Mutating an antibody against a bacterial SCP2 domain-containing protein

Target, a bacterial SCP2 domain-containing protein: MATHKAFTQEWLDAWKQKIAGSQEYKEIAKEWEGSVGLICNADPSKNIPNPVYLFTDYWHGDVRDFLVCDETKVQTAKFIMTGDYARWKQVAKKELDATKALMQGKLKLKGDLTYVVRNVKTINKVIDLLTEVQTVWPDDV

Starting antibody Fv (heavy chain HC and light chain LC, each numbered sequentially): VH: QVQLVQSGAEVKKPGASVKVSCKAFGYTLTEYIMHWVRQAPGQGLEWVGWILPAEGETRYAQKFQGRVTMTRDTSISTAYMELSRLRSDDTAVYYCARLMVDEDGIGFDYWGQGTMVTVSS VL: DIQMTQSPSSVSASVGDRVTIACQASQSIREWVNWYQQRPGKAPQLLIYKASNLQSGVPSRFSGSGSGTDFTLTINSLQPEDFATYYCQQGYSLPATFGGGTKLEIK

Computed backbone of the complex, before any changes:
Amino acid sequence: MATHKAFTQEWLDAWKQKIAGSQEYKEIAKEWEGSVGLICNADPSKNIPNPVYLFTDYWHGDVRDFLVCDETKVQTAKFIMTGDYARWKQVAKKELDATKALMQGKLKLKGDLTYVVRNVKTINKVIDLLTEVQTVWPDDV
Amino acid sequence: QVQLVQSGAEVKKPGASVKVSCKAFGYTLTEYIMHWVRQAPGQGLEWVGWILPAEGETRYAQKFQGRVTMTRDTSISTAYMELSRLRSDDTAVYYCARLMVDEDGIGFDYWGQGTMVTVSS
Amino acid sequence: DIQMTQSPSSVSASVGDRVTIACQASQSIREWVNWYQQRPGKAPQLLIYKASNLQSGVPSRFSGSGSGTDFTLTINSLQPEDFATYYCQQGYSLPATFGGGTKLEIK
């Protein structure tokens, strides 16, 4: 029973392994270029006392570094998506489409929005693979 | 039925401003990006900018930067485009257009009927 | 900005003819081209999205093809209602840019 606490390096590594093992991802994402930074705002009421910074790197159907990191590293990403924990949990559980969340202002994007929206299949596949990681969320306990 | 209904034609003098409205029917305004496109008489289509109605974030074509303001009132499902310091070469039909985004494509799937703005002295 | 170059600027044709309209992007836009029909005095209407997908309600005599920088719209067996102006548009990056248009006139 491989259960991982969200926002830990072990959780991020498990997600990376699911993506790296997916042939469907390799085909869908073969033209994607660039890293994606994910920022979860602090929410002490949800056991998130500090912002969470994740750096995830993708290149032509491959995955590279996936790192729990600091603000300096996450700001190096080609695309940076920022949002509150409730929105990130909804996205990760497939209760909120990530691209619609950006269009509706529920997540904020630094980077080329047109690039992101024309690659909605890639984004959806990466999130589908996250649902295969058994996850303990900060407020589920 | 999705429909975009725009305000009526306007005649303006150089230096004035115009505000065009676009009321959305049959869908939730805040779920889609709204674009504005214009067409001078006998000419092609020219992109003016877009608004993200949920937050009011905008992006404008460089040639309109500083003269155009796009806003919305989500309580009445209406987007607006205001163009200031009008010149005779701003004479055009102005369209609002909804951006369709899904896994199968990106395009302007619904257009308003157009608003003719005439700038003459 | 990505420039979209459309040719010809006008074409005269008869009902029943086959017409091909070309559109070229100044850089690769992969398949991210749309085609619109504009009848006189009307707003543009989406015909084809992502190079080759027909919008709902568009007759099958319309087809699109191409990738990279070169795209075509083909109208097989022209009908009287097809005499209009046609525009390509790239959906790859902002600003969204249009071709100069092709006016299709009755011969």
């Amino acid at each position: 029973m491989a259960t991982h606490k969200a926002f830990t390096q072990e959780w991020l590594d498990a997600w990376k392994q699911k993506i790296a093992g997916s042939q469907e991802y390799k085909e869908i994402a073969k033209e994607w270029e660039g890293s994606v930074g994910l920022i979860c705002n602090a929410d002490p009421s949800k056991n998130i006392p500090n912002p969470v910074y994740l750096f995830t790197d993708y290149w032509h159907g491959d995955v590279r570094d996936f790192l729990v990191c600091d603000e300096t590293k996450v700001q190096t990403a080609k695309f940076i998506m920022t949002g509150d924990y409730a929105r990130w949990k909804q996205v990760a559980k497939k209760e909120l489409d990530a691209t619609k969340a950006l269009m509706q202002g529920k997540l904020k994007l630094k980077g080329d929005l047109t690039y992101v929206v024309r690659n909605v299949k890639t984004i959806n596949k990466v999130i589908d693979l996250l649902t295969e990681v058994q996850t303990v969320w900060p407020d589920d306990v | 039925q999705v429909q975009l209904v725009q305000s009526g034609a306007e005649v303006k003098k150089p230096g004035a401003s115009v505000k065009v409205s676009c009321k959305a029917f049959g869908y939730t305004l805040t779920e889609y990006i709204m674009h504005w496109v214009r067409q001078a008489p006998g000419q092609g289509l020219e992109w003016v900018g877009w608004i993200l109605p949920a937050e009011g974030e905008t992006r404008y074509a460089q040639k309109f930067q500083g003269r155009v303001t796009m806003t919305r009132d989500t309580s009445i499902s209406t987007a607006y485009m205001e163009l200031s310091r009008l010149r005779s070469d701003d004479t055009a039909v102005y369209y609002c257009a909804r951006l369709m985004v899904d896994e199968d494509g990106i395009g302007f799937d619904y257009w308003g009927q157009g608003t003719m703005v005439t700038v003459s002295s | 900005d990505i420039q979209m170059t459309q040719s010809p600027s006008s074409v005269s044709a008869s009902v029943g003819d086959r017409v091909t309209i070309a559109c070229q992007a100044s850089q690769s836009i992969r398949e991210w081209v749309n085609w619109y029909q504009q009848r006189p005095g009307k707003a543009p209407q989406l015909l084809i999205y992502k190079a080759s997908n027909l919008q709902s309600g568009v007759p099958s005599r319309f087809s699109g093809s191409g990738s990279g920088t070169d795209f075509t719209l083909t109208i097989n067996s022209l009908q009287p209602e097809d005499f209009a102006t046609y525009y390509c548009q790239q959906g790859y990056s902002l600003p969204a840019t249009f071709g100069g248009g092709t006016k299709l006139e009755i011969k």

All structures and binding outcomes here are computed predictions, not measurements.

Step 1. What happens with leucine in place of HC Glu55 and glutamine in place of LC Tyr92?

Prediction: The pair is expected to enhance affinity and becomes the baseline. HC Leu55 still touches target Gly105 but gives up a salt bridge to target Lys108. LC Gln92 keeps a backbone hydrogen bond to target Arg118 without the ring's packing. Elsewhere, LC Leu94 meets target Thr114, while HC Ile106 leaves target Val117. These changes, mostly losses, do not readily explain the gain.

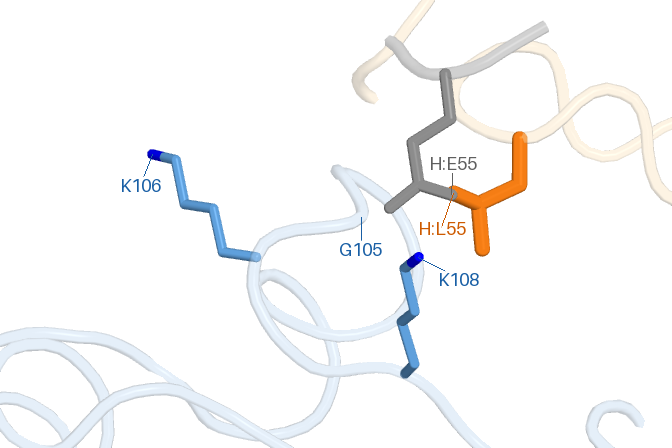
Leucine in place of HC Glu55, with the old side chain gray, the new one orange and target Gly105, Lys106 and Lys108 blue. In every panel, a dashed line is a polar contact in that particular model; the description keeps to bonds found in a majority of the models.

Step 2. What about aspartate in place of HC Leu52, with tyrosine, leucine and phenylalanine in place of LC Arg30, Val33 and Gln92?

Prediction: Modelled affinity falls sharply, and the baseline stays. No reliable bound structure emerges. HC Leu52 had rested against target Met103, a greasy neighbor ill suited to a charge, and LC Arg30 had formed a salt bridge with target Glu31. Either loss could matter.

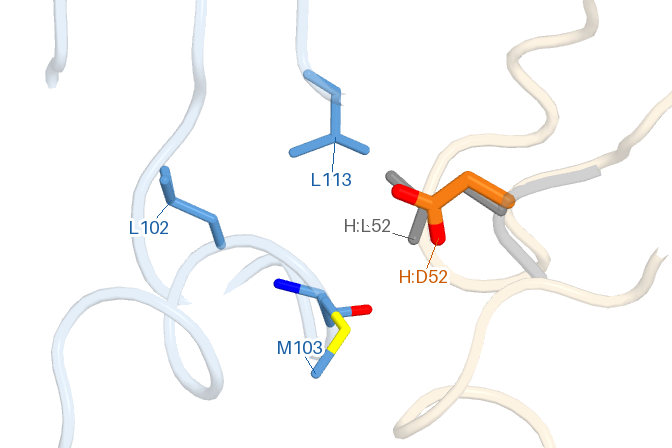
Aspartate in place of HC Leu52, overlaid on the baseline's pose beside target Leu102, Met103 and Leu113.

Step 3. How does the design fare with serine in place of HC Thr30, threonine in place of HC Asp102 and tyrosine in place of LC Gln92?

Prediction: Computed affinity rises greatly, and all three carry forward. LC Tyr92 again packs against target Arg118 while keeping the backbone hydrogen bond. Aromatic rings sit well against arginine's flat charged group, making this a plausible cause. Both HC positions only graze the target before and after, though their share cannot be separated out.

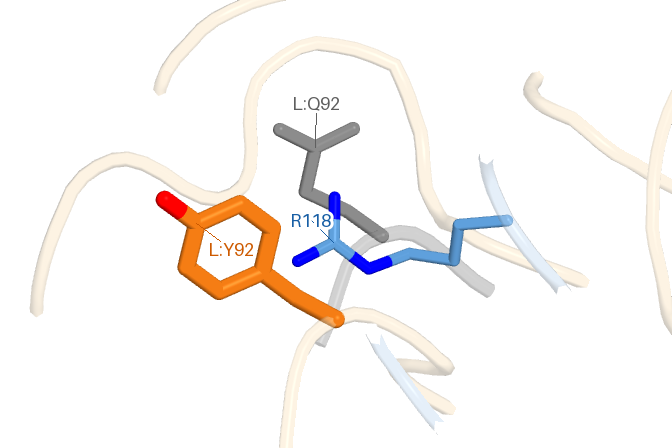
Tyrosine in place of LC Gln92, beside target Arg118.

Step 4. What follows from threonine, aspartate, valine and histidine in place of HC Ser30, Glu31, Thr102 and Glu103?

Prediction: This set is expected to reduce affinity severely and is dropped. The complex cannot be modelled with confidence. In the baseline, HC Glu31 touches target Gln104, while HC Glu103 lies against target Val120, Lys121 and Asn124, hydrogen bonding to the asparagine. A mostly neutral histidine ring may fit there poorly, but four simultaneous mutations leave the cause open.

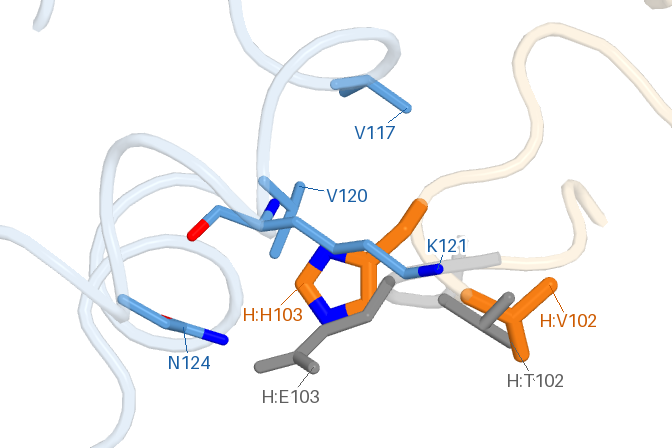
Histidine and valine in place of HC Glu103 and Thr102, with target Val117, Val120, Lys121 and Asn124.

Step 5. What comes of leucine in place of HC Val101 and glutamine in place of HC Glu103?

Prediction: There is a large fall in predicted affinity, so neither is kept. Leucine touches target Met103 and Val117, as valine did. Glutamine retains target Val120 but loses Lys121 and Asn124, suggesting that negative charge helps near the lysine. HC Ile33 and Trp50 also lose target Leu113, and a new salt bridge from HC Glu57 to target Lys108 apparently cannot compensate.

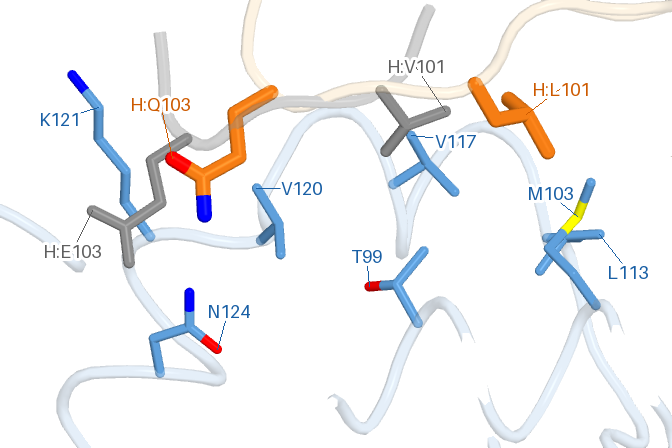
Leucine and glutamine in place of HC Val101 and Glu103, with target Met103, Val117, Val120, Lys121 and Asn124.

Step 6. What about asparagine and threonine in place of HC Ile33 and Leu52, plus serine and tyrosine in place of LC Arg30 and Trp32?

Prediction: Expected affinity falls steeply, leaving the baseline unchanged. With no dependable bound structure, only the old contacts offer clues. Both HC residues had covered target Met103, and smaller polar replacements probably shield it poorly. On the LC, serine cannot keep the salt bridge to target Glu31, and the ring facing target Arg118 shrinks.

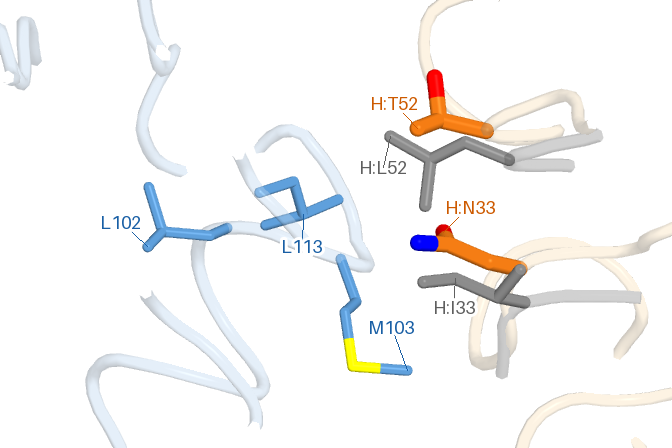
Asparagine and threonine in place of HC Ile33 and Leu52, with target Leu102, Met103 and Leu113.

Step 7. What is the effect of aspartate in place of HC Glu31 and leucine in place of HC Ile33?

Prediction: Together they are expected to enhance affinity, and both join the baseline. The shorter aspartate hydrogen bonds to target Gln104, which glutamate merely touched. Leucine preserves isoleucine's contacts with target Met103 and Leu113, although HC Val101 slips off that methionine. The new hydrogen bond may account for the gain.

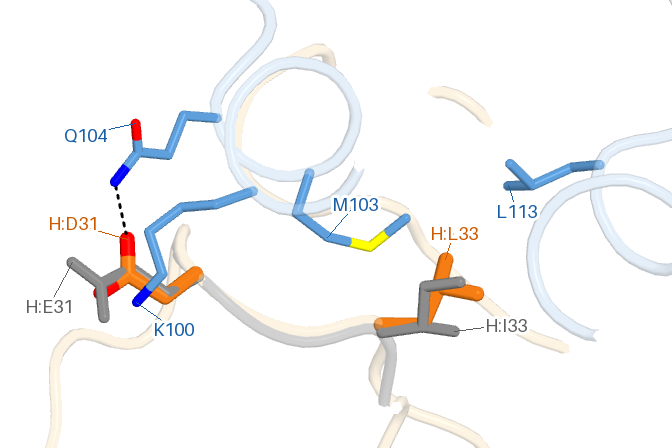
Leucine and aspartate in place of HC Ile33 and Glu31, with target Lys100, Met103, Gln104 and Leu113.

Step 8. How do methionine and tyrosine in place of HC Leu33 and Leu55 fare alongside glutamine in place of LC Tyr92?

Prediction: Modelled affinity falls a long way, and the set is discarded. Methionine keeps leucine's partners, but HC Tyr55 misses target Lys108, which leucine reaches in this baseline. LC Gln92 again forfeits packing against target Arg118. That same glutamine accompanied a gain in step 1, so it may not be the whole explanation.

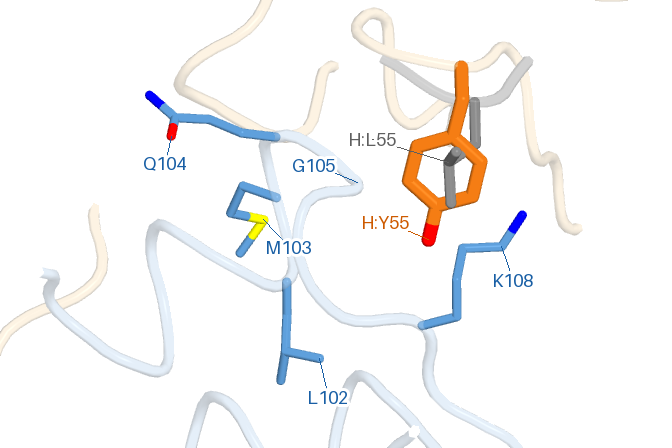
Tyrosine in place of HC Leu55, with target Met103, Gln104, Gly105 and Lys108.

Step 9. What happens with threonine and isoleucine in place of HC Ser30 and Val101, plus alanine and phenylalanine in place of LC Gly91 and Ala96?

Prediction: Computed affinity rises, making this the baseline. HC Ile101, one carbon larger than valine, reaches target Met103 while keeping Thr99 and Val117. LC Phe96 meets target Thr114, where alanine had no consistent contact. The other two positions remain peripheral, so fuller nonpolar packing is a reasonable inference.

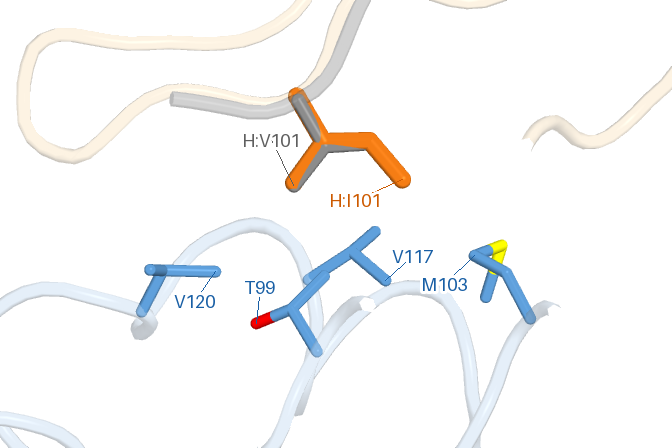
Isoleucine in place of HC Val101, with target Thr99, Met103, Val117 and Val120.

Step 10. What about valine in place of both HC Ile101 and Ile106, with tyrosine in place of LC Trp32?

Prediction: Expected affinity holds roughly steady, and the baseline is retained. HC Val101 loses target Met103, while HC Val106 still reaches target Val117. LC Tyr32 packs against target Arg118 as tryptophan did and adds a hydrogen bond to its backbone. Gain and loss may cancel, or both may be small.

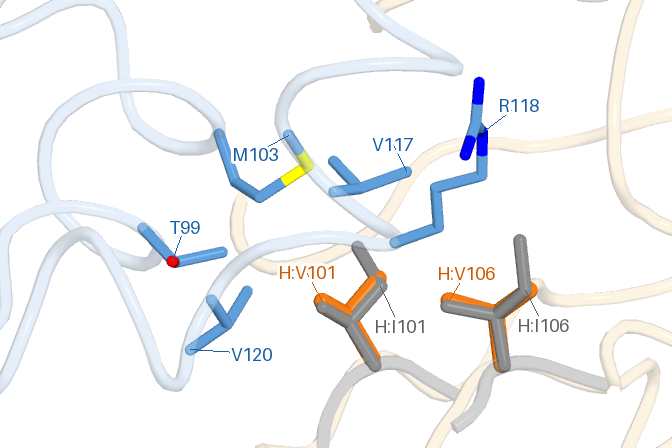
Valine in place of HC Ile101 and Ile106, with target Thr99, Met103, Val117 and Arg118.

Step 11. What results from valine in place of HC Trp50 and tyrosine in place of HC Ala54?

Prediction: The pair is expected to reduce affinity greatly and is set aside. Valine falls short of target Leu113, which tryptophan's broad ring had covered. Tyrosine keeps target Gln104 and adds Gly105, but HC Ile101 loses target Met103, and LC Glu31 approaches the similarly charged target Glu31. Lost hydrophobic packing and charge repulsion could both contribute.

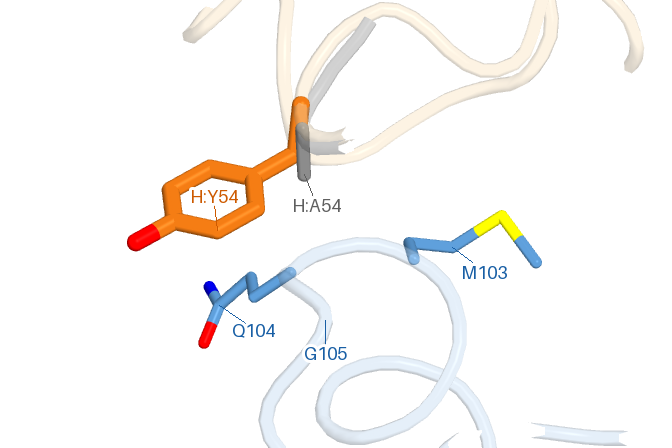
Tyrosine in place of HC Ala54, with target Met103, Gln104 and Gly105.

Step 12. How does the design respond to leucine in place of HC Thr30 and tyrosine in place of HC Glu57?

Prediction: Little changes in predicted affinity, and neither is adopted. HC position 30 still only brushes target Met103 and Gln104. Tyrosine gives up the salt bridge to target Lys108, suggesting that this pairing adds little, as is common when water competes for the charges.

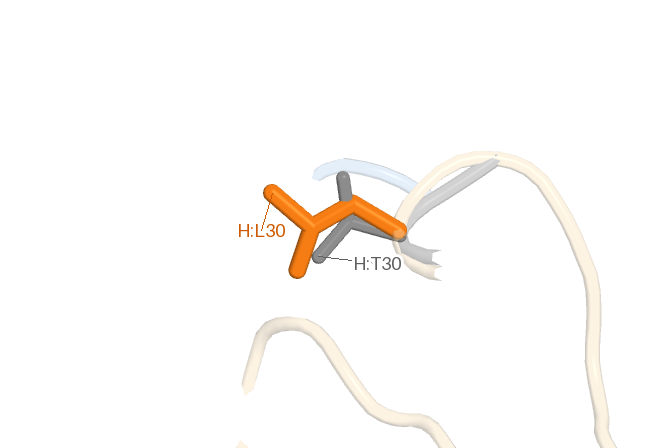
Leucine in place of HC Thr30, with no target residue near enough to draw.

Step 13. What about phenylalanine in place of both HC Asp31 and Tyr32, proline in place of HC Ile101 and glutamate in place of LC Tyr92?

Prediction: Modelled affinity falls heavily, so the baseline stands. Proline loses isoleucine's hold on target Thr99, Met103 and Val117 and may reshape the loop, since HC Glu103 and Ile106 also lose packing. HC Phe31 touches target Gln104 without the hydrogen bond, and HC Phe32 stays marginal. LC Glu92 trades packing for a salt bridge with target Arg118, but this and other new contacts appear insufficient.

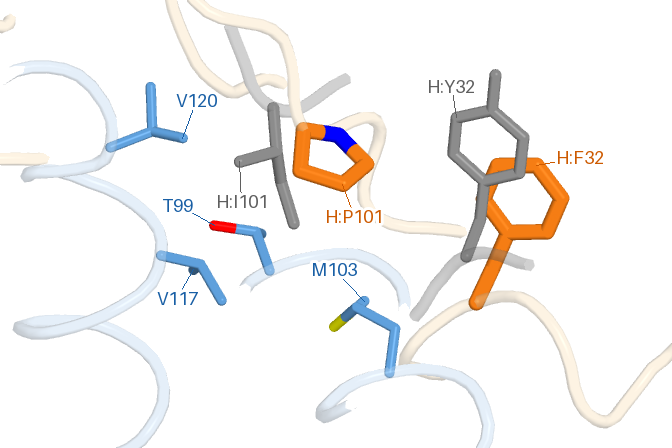
Proline and phenylalanine in place of HC Ile101 and Tyr32, with target Thr99, Met103, Val117 and Val120.

Step 14. What comes of glutamate in place of HC Asp104 and glycine in place of LC Glu31?

Prediction: Affinity is expected to stay about level, and neither carries forward. The longer glutamate forms a salt bridge with target Lys121 that aspartate lacked, while LC position 31 makes no lasting contact either way. The extra charge pair brings no evident net benefit.

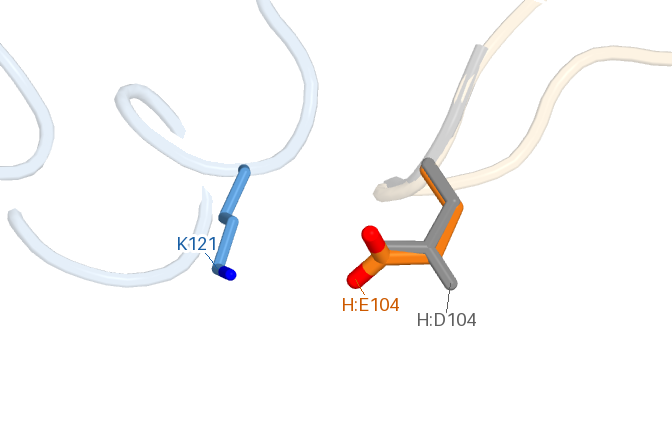
Glutamate in place of HC Asp104, beside target Lys121.

The best design overall comes from step 9, with a confidently modelled interface and predicted affinity far above the start: VH: QVQLVQSGAEVKKPGASVKVSCKAFGYTLTDYLMHWVRQAPGQGLEWVGWILPALGETRYAQKFQGRVTMTRDTSISTAYMELSRLRSDDTAVYYCARLMITEDGIGFDYWGQGTMVTVSS VL: DIQMTQSPSSVSASVGDRVTIACQASQSIREWVNWYQQRPGKAPQLLIYKASNLQSGVPSRFSGSGSGTDFTLTINSLQPEDFATYYCQQAYSLPFTFGGGTKLEIK

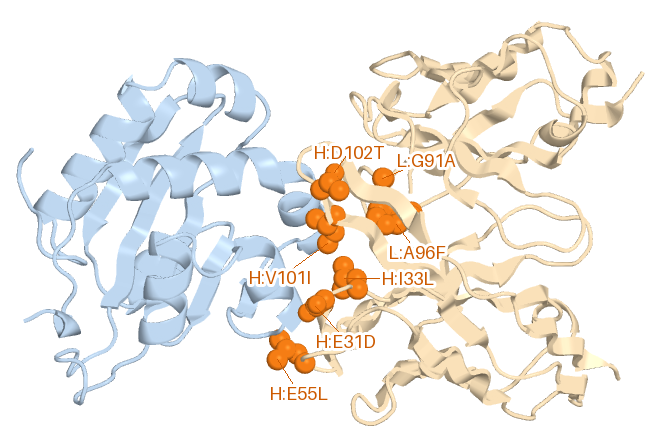
The whole final complex, with the target pale blue, the antibody pale orange and side chains that differ from the start as orange spheres.

The predictions favor hydrophobic cover for target Met103, Leu113 and Val117, supplied by HC Leu33, Trp50, Leu52, Ile101 and Ile106, with LC Phe96 against target Thr114. They also favor aromatic rings around target Arg118: tyrosine at LC 92, and tryptophan or perhaps tyrosine at LC 32. Among polar residues, the preferred design has HC Asp31 and Glu103 hydrogen bonding to target Gln104 and Asn124, and LC Arg30 paired with target Glu31.

Because mutations always came in groups, advice on single positions remains inference. The predictions argue against polar residues at HC 33 and 52, a small residue at HC 50, tyrosine at HC 54 or 55, proline at HC 101 and removing the acid at HC 103. Extra salt bridges to target Lys108 or Lys121 seem optional, and not worth any loss of packing.